Researcher: The target is a DUF488 family protein from the Bacteroidota/Chlorobiota group: MNTVQIKRIYEPKDESDGFRILVDRLWPRGLKREEAKVDEWLKAVAPSTDLRKWFDHDPEKWEEFRQDYTFELRHCMSAVHDLIDKVKKHKKVTLLYAAQDEKYNHVVVLEKFINNLLQ

The starting design is a 93-residue minibinder: MSEEIRRLKEEVVEVLRRILAALEANPEFEEQAEEVFNPDRQAALGRPEAWSAPLVLFIVKQIRWAEGLPEELIRLVDRLEELARRLKELEAQ

The two are predicted to dock like this:
């Protein structure tokens, strides 16, 4: 069974992370490539720049953000298929993100979206 | 009915091509052009039938998130919205 989990990139790498994919559009501040231990940087599945700026982790905008980001993913399936291919190739995949907000961030939406497609 | 929808989608594509050109003509919108017209959407410009009213209205929303749009681009986006709402009416029949 292939699994997908999410983890903040600033947390220490653990062997249980498996294949580590960064799914932010921008590289995390203050983190060098060697320190990040990122196996792949997949910017294309991140929310569009203007959607991310509009949302800015505002809980009042969460439901609209979820709908809009899900809509972006449905119309960017070549990038989504790239991610699904990695999940199918590797037994464990960890989606990495930089934001401090663990609840109101895009990776929660992305994880759910990908898991629904794998079923 | 199907033919009217097809003609409308062809007009949508014409307006979308003009919007893309307008975005590409302005370096300040380069990132927006790439994100709104990702590879899947650019491929779809050759397939008018791929453009549903919900997708077109979402693109209108995406472009309007940006600030400082030139007047020409605003007029094109307004036209795109008009076409999408007409398409929505026809698809609801």
């Amino acid at each position: 069974m292939n699994t997908v989990q999410i983890k903040r990139i600033y947390e220490p790498k653990d062997e249980s992370d498996g294949f580590r994919i960064l799914v932010d559009r921008l590289w995390p501040r203050g983190l060098k490539r060697e320190e990040a231990k990122v196996d792949e940087w997949l910017k294309a599945v991140a929310p569009s720049t203007d959607l991310r700026k509009w949302f800015d982790h505002d809980p009042e905008k969460w439901e609209e953000f979820r709908q809009d980001y899900t809509f972006e993913l449905r119309h960017c399936m070549s990038a989504v298929h790239d991610l699904i291919d990695k999940v199918k190739k590797h037994k464990k995949v960890t989606l990495l993100y930089a934001a401090q907000d663990e609840k109101y961030n895009h990776v929660v939406v992305l994880e759910k979206f990908i898991n629904n497609l794998l079923q | 009915m199907s033919e009217e929808i097809r003609r409308l989608k062809e007009e949508v594509v014409e307006v979308l091509r003009r919007i893309l050109a307008a975005l590409e003509a302005n370096p300040e919108f380069e990132e927006q052009a790439e994100e709104v017209f990702n590879p899947d959407r650019q491929a779809a410009l050759g397939r008018p039938e791929a453009w549903s009213a919900p997708l077109v209205l979402f693109i209108v929303k995406q472009i309007r998130w940006a600030e400082g749009l030139p007047e020409e681009l605003i007029r094109l986006v307004d036209r795109l919205e008009e076409l999408a709402r007409r398409l929505k009416e026809l698809e609801a029949q």

What is the site like?

Modeller: It is mostly helical. On the target, Arg25 and Ser48 lie in loops, followed by helical Thr49, Asp50, Leu51, Lys53 and Trp54. Another stretch presents acidic Glu64, Asp68 and Glu72 alongside the rings of Phe71 and His75, then continues through Cys76, Met77 and Ser78. All structures and effects on binding here come from prediction, not from laboratory measurement. The starting design, which has no reliable placement on the target, is the first parent, meaning the best design so far.

Researcher: After Trp65→Asn, in the binder's fourth helix, does binding go down?

Modeller: Yes, predicted binding goes down. A large aromatic side chain becomes a small amide, but neither version docks convincingly, so no contact explains the loss.

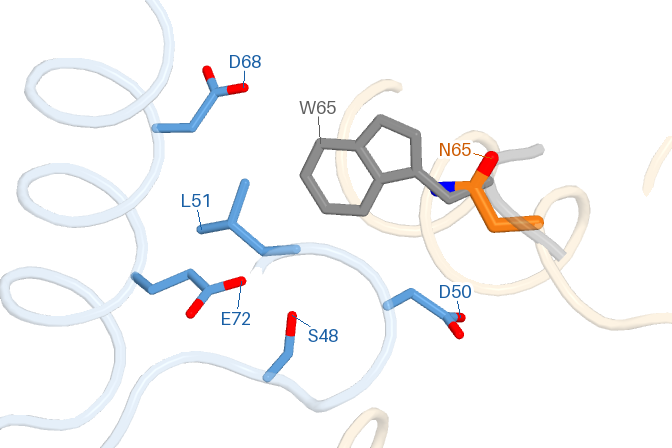
Trp65→Asn, with the old side chain gray, the new one orange, and target Ser48, Asp50, Leu51, Asp68 and Glu72 blue. In every panel, a dashed line is a polar contact in that particular model; the description keeps to bonds found in a majority of the models.

Researcher: Which way does affinity move with Asp40→Met, in the third helix?

Modeller: Downward, in the prediction. The substitution trades a negative charge for a flexible hydrophobic chain, and the binder's position remains uncertain.

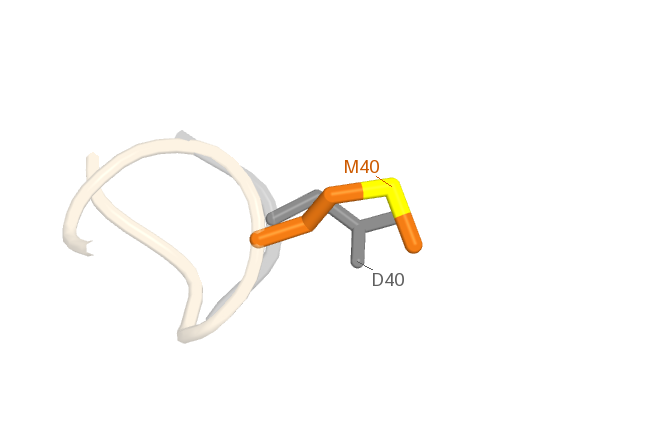
Asp40→Met, with the old binder laid onto the new pose and no target residue near enough to draw.

Researcher: Can Phe58→His, in the fourth helix, be regarded as beneficial?

Modeller: No, it is predicted to be detrimental. The ring becomes smaller and more polar, though without a trustworthy pose I cannot say what it touches.

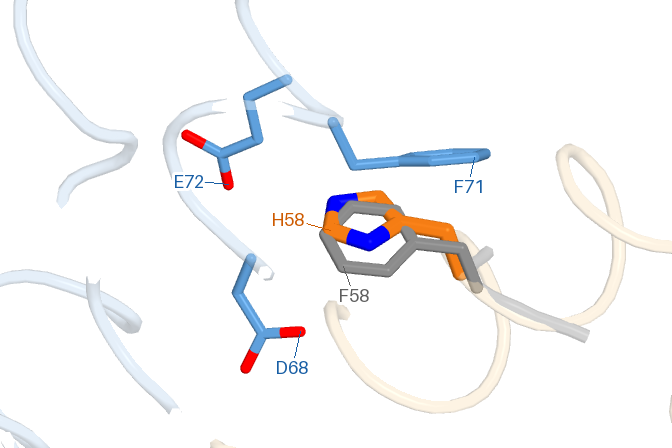
Phe58→His, with target Asp68, Phe71 and Glu72.

Researcher: Will Glu31→His + Gln62→Lys let the binder engage more strongly?

Modeller: No, about as strongly in the model, so the parent stays. These substitutions, in the second and fourth helices, make the binder's net charge more positive without settling where it sits.

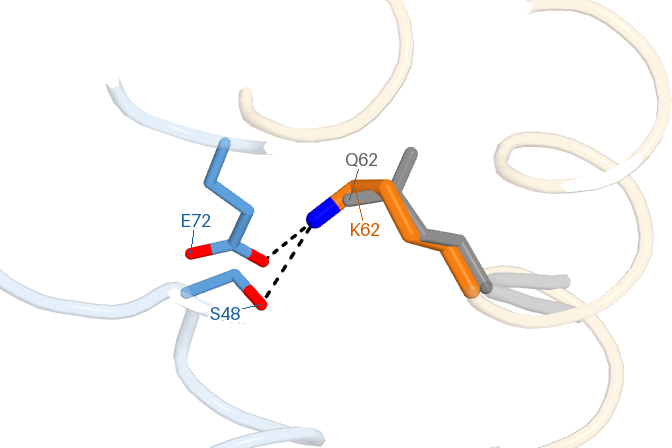
Gln62→Lys, with target Ser48 and Glu72.

Researcher: Does Phe58→Tyr + Trp65→Ser reduce affinity?

Modeller: Yes, computed affinity decreases. The fourth helix gains a hydroxyl on one ring and loses another ring altogether. With no dependable pose, the two effects cannot be separated.

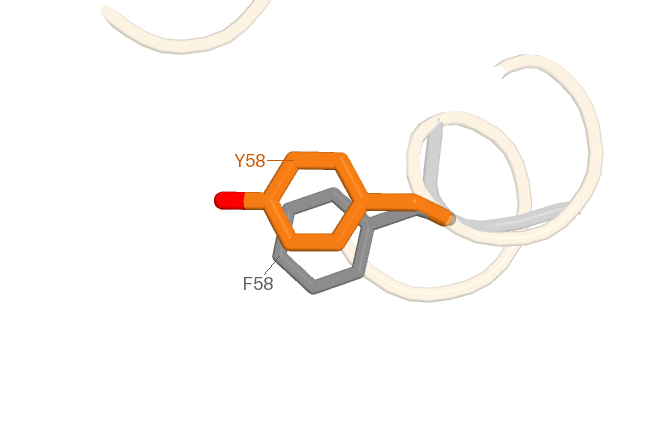
Phe58→Tyr, with the old binder overlaid on the new pose and no target residue within drawing range.

Researcher: Should Asp40→Lys + Lys61→Met be considered a gain-of-binding variant?

Modeller: No, it is expected to lose binding. It reverses a charge on the third helix and removes one from the fourth, and the docking is too uncertain to show which matters.

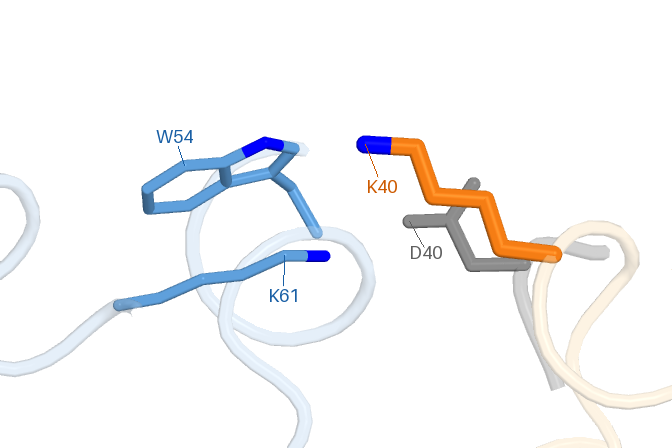
Asp40→Lys, with the old binder laid onto the new pose, beside the target's Trp54 and Lys61.

Researcher: Does binding fall after Asp40→Glu?

Modeller: Yes, modelled binding falls. The charge is unchanged and the chain is just a carbon longer, so aspartate's short reach may suit this position, though there is no firm pose to confirm it.

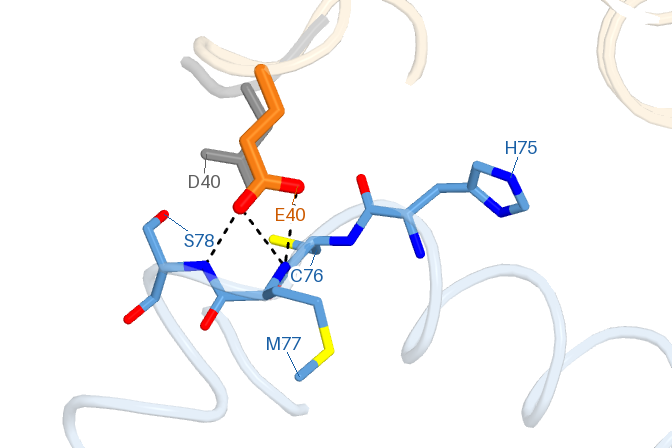
Asp40→Glu, with target His75, Cys76, Met77 and Ser78.

Researcher: In which direction does Glu35→Leu + Lys61→Phe take affinity?

Modeller: Downward, by prediction, so the starting design is still the parent. Charged residues on the second and fourth helices become hydrophobic, and no credible interface is available to explain the result.

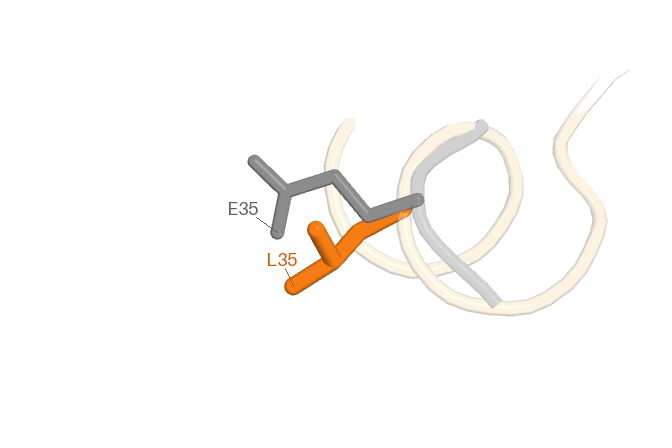
Glu35→Leu, with the old binder superposed on the new pose and no target residue close enough to show.

Researcher: Is Glu35→Asp + Trp65→Arg beneficial for engaging the target?

Modeller: Yes, the predicted benefit is large, and this variant becomes the parent. The binder now takes a well-defined position. Its Asp35 forms a salt bridge with target Arg25, rests against Ser48 and hydrogen-bonds to the backbone of Thr49. Its Arg65 lies against target Asp50, Leu51 and Trp54 and forms salt bridges with Glu64 and Asp68.

Arginine plausibly suits this spot because its long chain can pack while its charged tip reaches the acids, a combination that tryptophan, asparagine and serine lack. Still, the substitutions arrive together, so this variant credits neither alone.

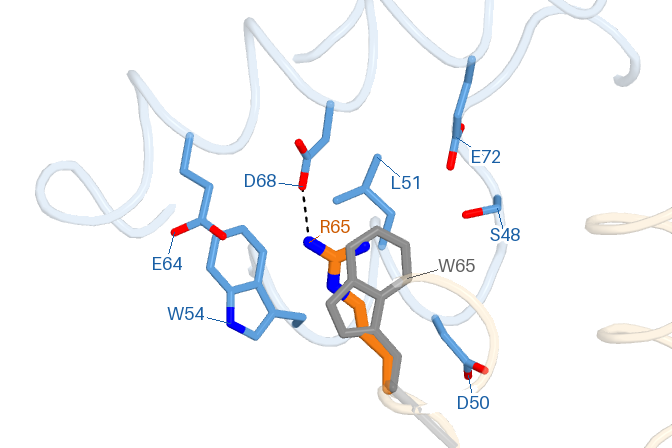
Trp65→Arg, with target residues including Asp50, Leu51, Trp54, Glu64 and Asp68.

Researcher: Will Phe58→Tyr by itself make this parent engage more strongly?

Modeller: Yes, more strongly in the prediction, and it is carried forward. Like phenylalanine, tyrosine packs against target Asp68, Phe71 and Glu72, but it adds a hydrogen bond to Glu72. That appears to outweigh losses elsewhere: binder Gln62 gives up its hydrogen bond to target Glu72, and binder Arg65 its salt bridge to target Glu64. The earlier loss with tyrosine here involves a different parent and serine at position 65.

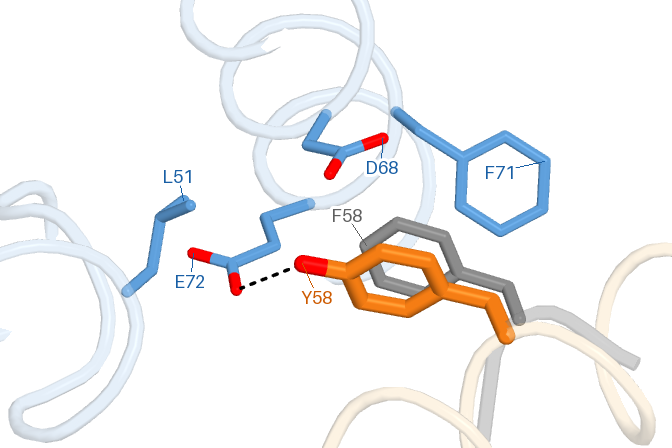
Phe58→Tyr, with target Leu51, Asp68, Phe71 and Glu72.

Researcher: Does Leu55→Phe, in the fourth helix, lower affinity?

Modeller: Yes, predicted affinity drops, so leucine stays. Leucine touches target His75, while phenylalanine reaches Phe71 too. Binder Glu31 also gains a salt bridge to target Arg25 and a hydrogen bond to Thr49, and binder Asp40 comes against target Cys76. These added contacts do not explain the loss, a reminder that a busier interface need not be a better one.

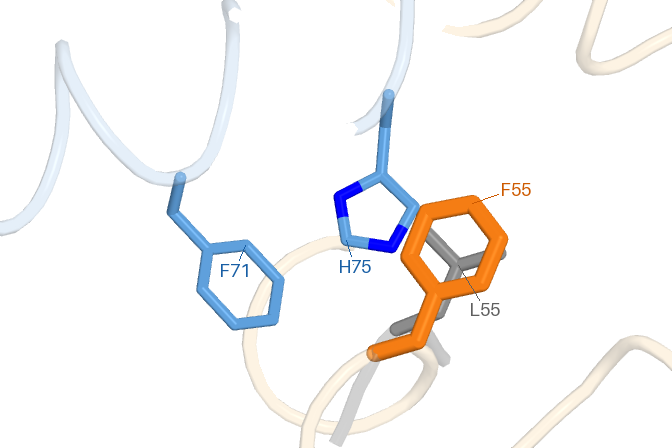
Leu55→Phe, with target Phe71 and His75.

Researcher: Does Gln32→Arg, in the second helix, count as a gain-of-binding variant?

Modeller: Yes, it gains binding in the model and becomes the parent. Glutamine hydrogen-bonds to target Asp50, whereas arginine packs against it and forms a salt bridge. The new positive charge also sits near target Lys53, but the attraction presumably exceeds that repulsion.

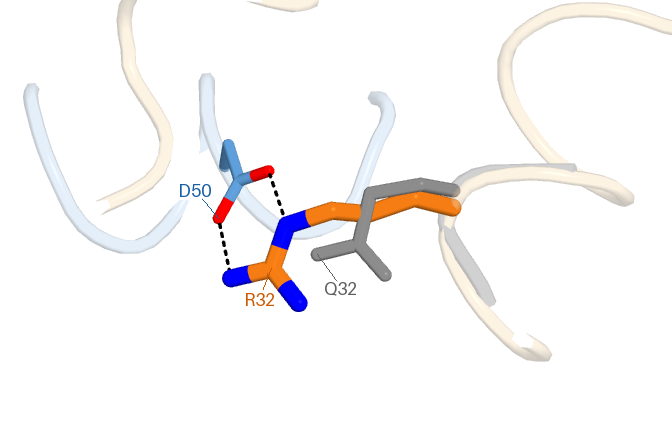
Gln32→Arg, with target Asp50.

Researcher: After the reversal Tyr58→Phe, does binding go down?

Modeller: Yes, computed binding goes down, and tyrosine is retained. The ring still lies against target Asp68, Phe71 and Glu72, but the hydrogen bond to Glu72 disappears. Binder Arg65 recovers its salt bridge with target Glu64, apparently without compensating. The comparison thus favors the hydroxyl in both directions.

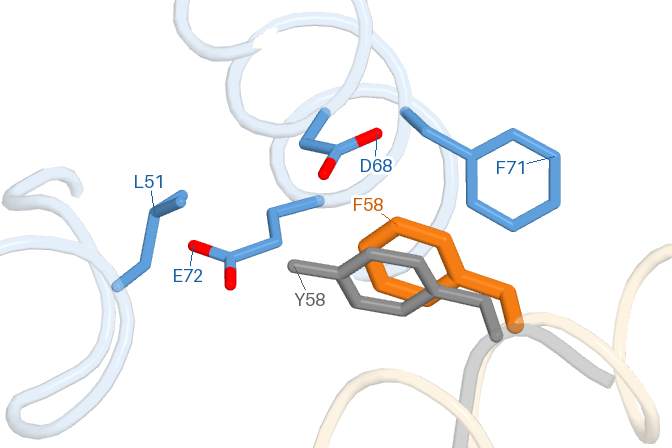
Tyr58→Phe, with target Leu51, Asp68, Phe71 and Glu72.

Researcher: Where does affinity go with Pro54→Glu + Gln62→Lys, both in the fourth helix?

Modeller: Sharply downward, as predicted by the model, so the parent stands. Glutamate touches target Phe71 as proline does, which puts a charge against a hydrophobic ring. Binder Gln62 only grazes target Ser48, Asp50 and Glu72, whereas lysine hydrogen-bonds to Ser48, presses against Asp50 and forms salt bridges with both acids.

Elsewhere, binder Asp35 exchanges a hydrogen bond to target Thr49 for packing, and gains a hydrogen bond to the backbone of Asp50 while approaching its negative charge. Binder Asn38 loses its hydrogen bond to the backbone of target His75, although binder Arg32 moves clear of target Lys53. Either the glutamate or these rearrangements could be costly.

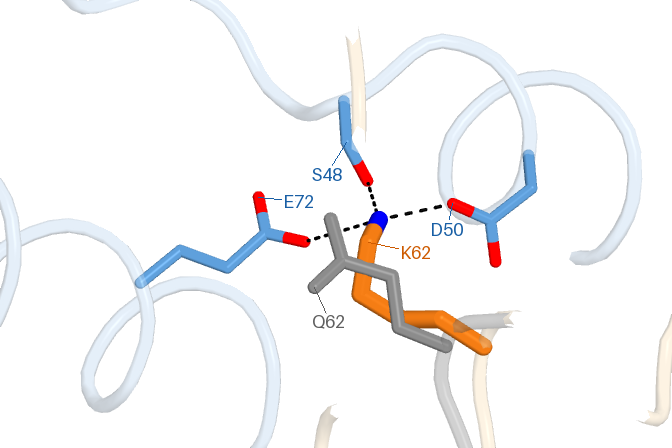
Gln62→Lys, with target Ser48, Asp50 and Glu72.

Researcher: Can Tyr58→Phe + Gln62→Lys be called beneficial?

Modeller: No, it is predicted to be strongly detrimental, and neither substitution is kept. Position 58 again loses its hydrogen bond to target Glu72, and lysine makes the same contacts as in the previous variant. Target Asp50 now pairs with binder Lys62 and Arg65 instead of Arg32, which also leaves the vicinity of target Lys53. Binder Arg65 comes off target Leu51, and binder Asp35 settles against target Thr49, close to the like charge of Asp50.

Since the loss exceeds that of Tyr58→Phe alone, lysine seems to add harm in this pose, perhaps by upsetting the charge pairing around target Asp50.

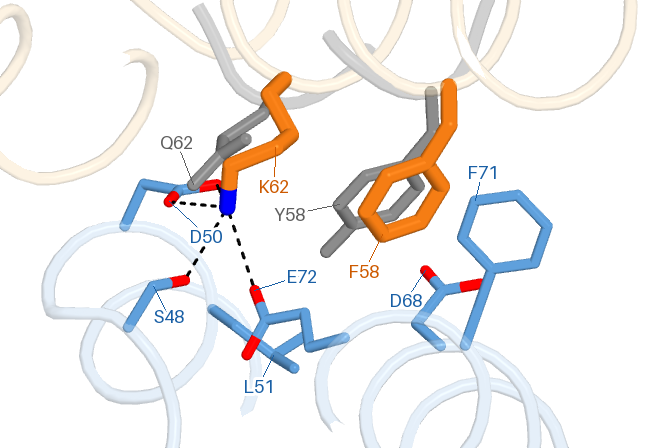
Tyr58→Phe + Gln62→Lys, with target Ser48, Asp50, Leu51, Asp68, Phe71 and Glu72.

Researcher: Will Asp35→Glu + Arg41→Met let the binder engage more strongly?

Modeller: Yes, it is expected to engage more strongly, and both are kept. Glutamate preserves aspartate's salt bridge to target Arg25, its contact with Ser48 and its hydrogen bonds to Thr49, and its longer chain adds packing against Arg25 and Thr49. On the third helix, Arg41 only brushes target His75, while methionine nestles against it. Closer packing at either position could account for the gain.

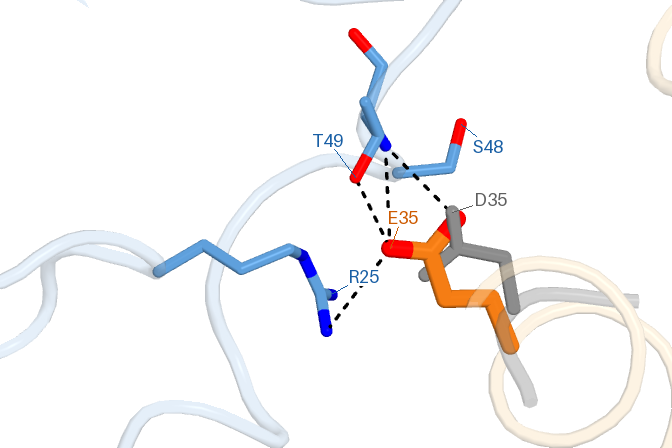
Asp35→Glu, with target Arg25, Ser48 and Thr49.

Researcher: Which design is best overall?

Modeller: That last variant: MSEEIRRLKEEVVEVLRRILAALEANPEFEERAEEVFNPDMQAALGRPEAWSAPLVLYIVKQIRRAEGLPEELIRLVDRLEELARRLKELEAQ

It carries Gln32→Arg + Arg41→Met + Phe58→Tyr + Trp65→Arg, has a confidently modelled interface, and is predicted to bind far better than the start. Position 35 is back to its original glutamate, which suggests, without proving, that Arg65 matters more in the pair that first gives a defined pose.

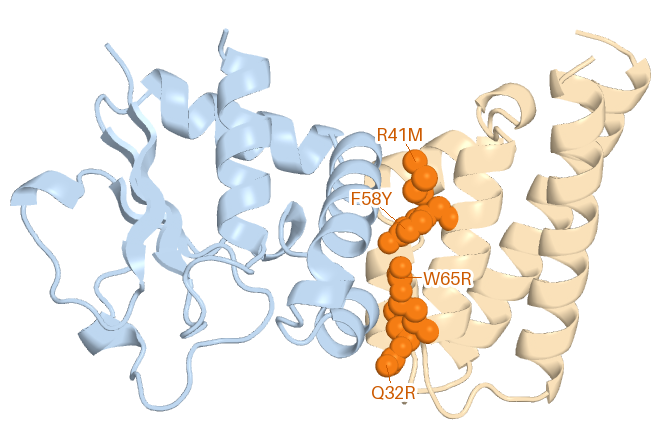
The whole final complex, with the target pale blue, the binder pale orange and side chains that differ from the start as orange spheres.

Researcher: So what does this target want from a binder?

Modeller: The predictions favor side chains that combine packing with a matched polar group. On the binder's fourth helix, that means arginine at 65, lying on target Leu51 and Trp54 while pairing with Asp68, and tyrosine at 58, covering target Phe71 while hydrogen-bonding to Glu72. Binder Lys61 adds salt bridges to target Glu64 and Asp68. On the second helix, they favor arginine at 32 for target Asp50, and an acid at 35 for target Arg25 and Thr49.

Around target Phe71 and His75, the preferred design uses nonaromatic hydrophobic residues, the binder's Met41, Pro54 and Leu55. Short polar side chains hold the adjoining backbone, with binder Asn38 bonding to target His75, and binder Asp40 to target Met77 and Ser78.

The predictions argue against removing the hydroxyl at binder position 58, enlarging 55 to phenylalanine, or adding lysine at 62 in this pose, despite its salt bridges. Glutamate at 54 is suspect but appears only in combination, and the case against replacing Asp40 rests on uncertain poses. A new contact is best judged together with what it does to the contacts around it.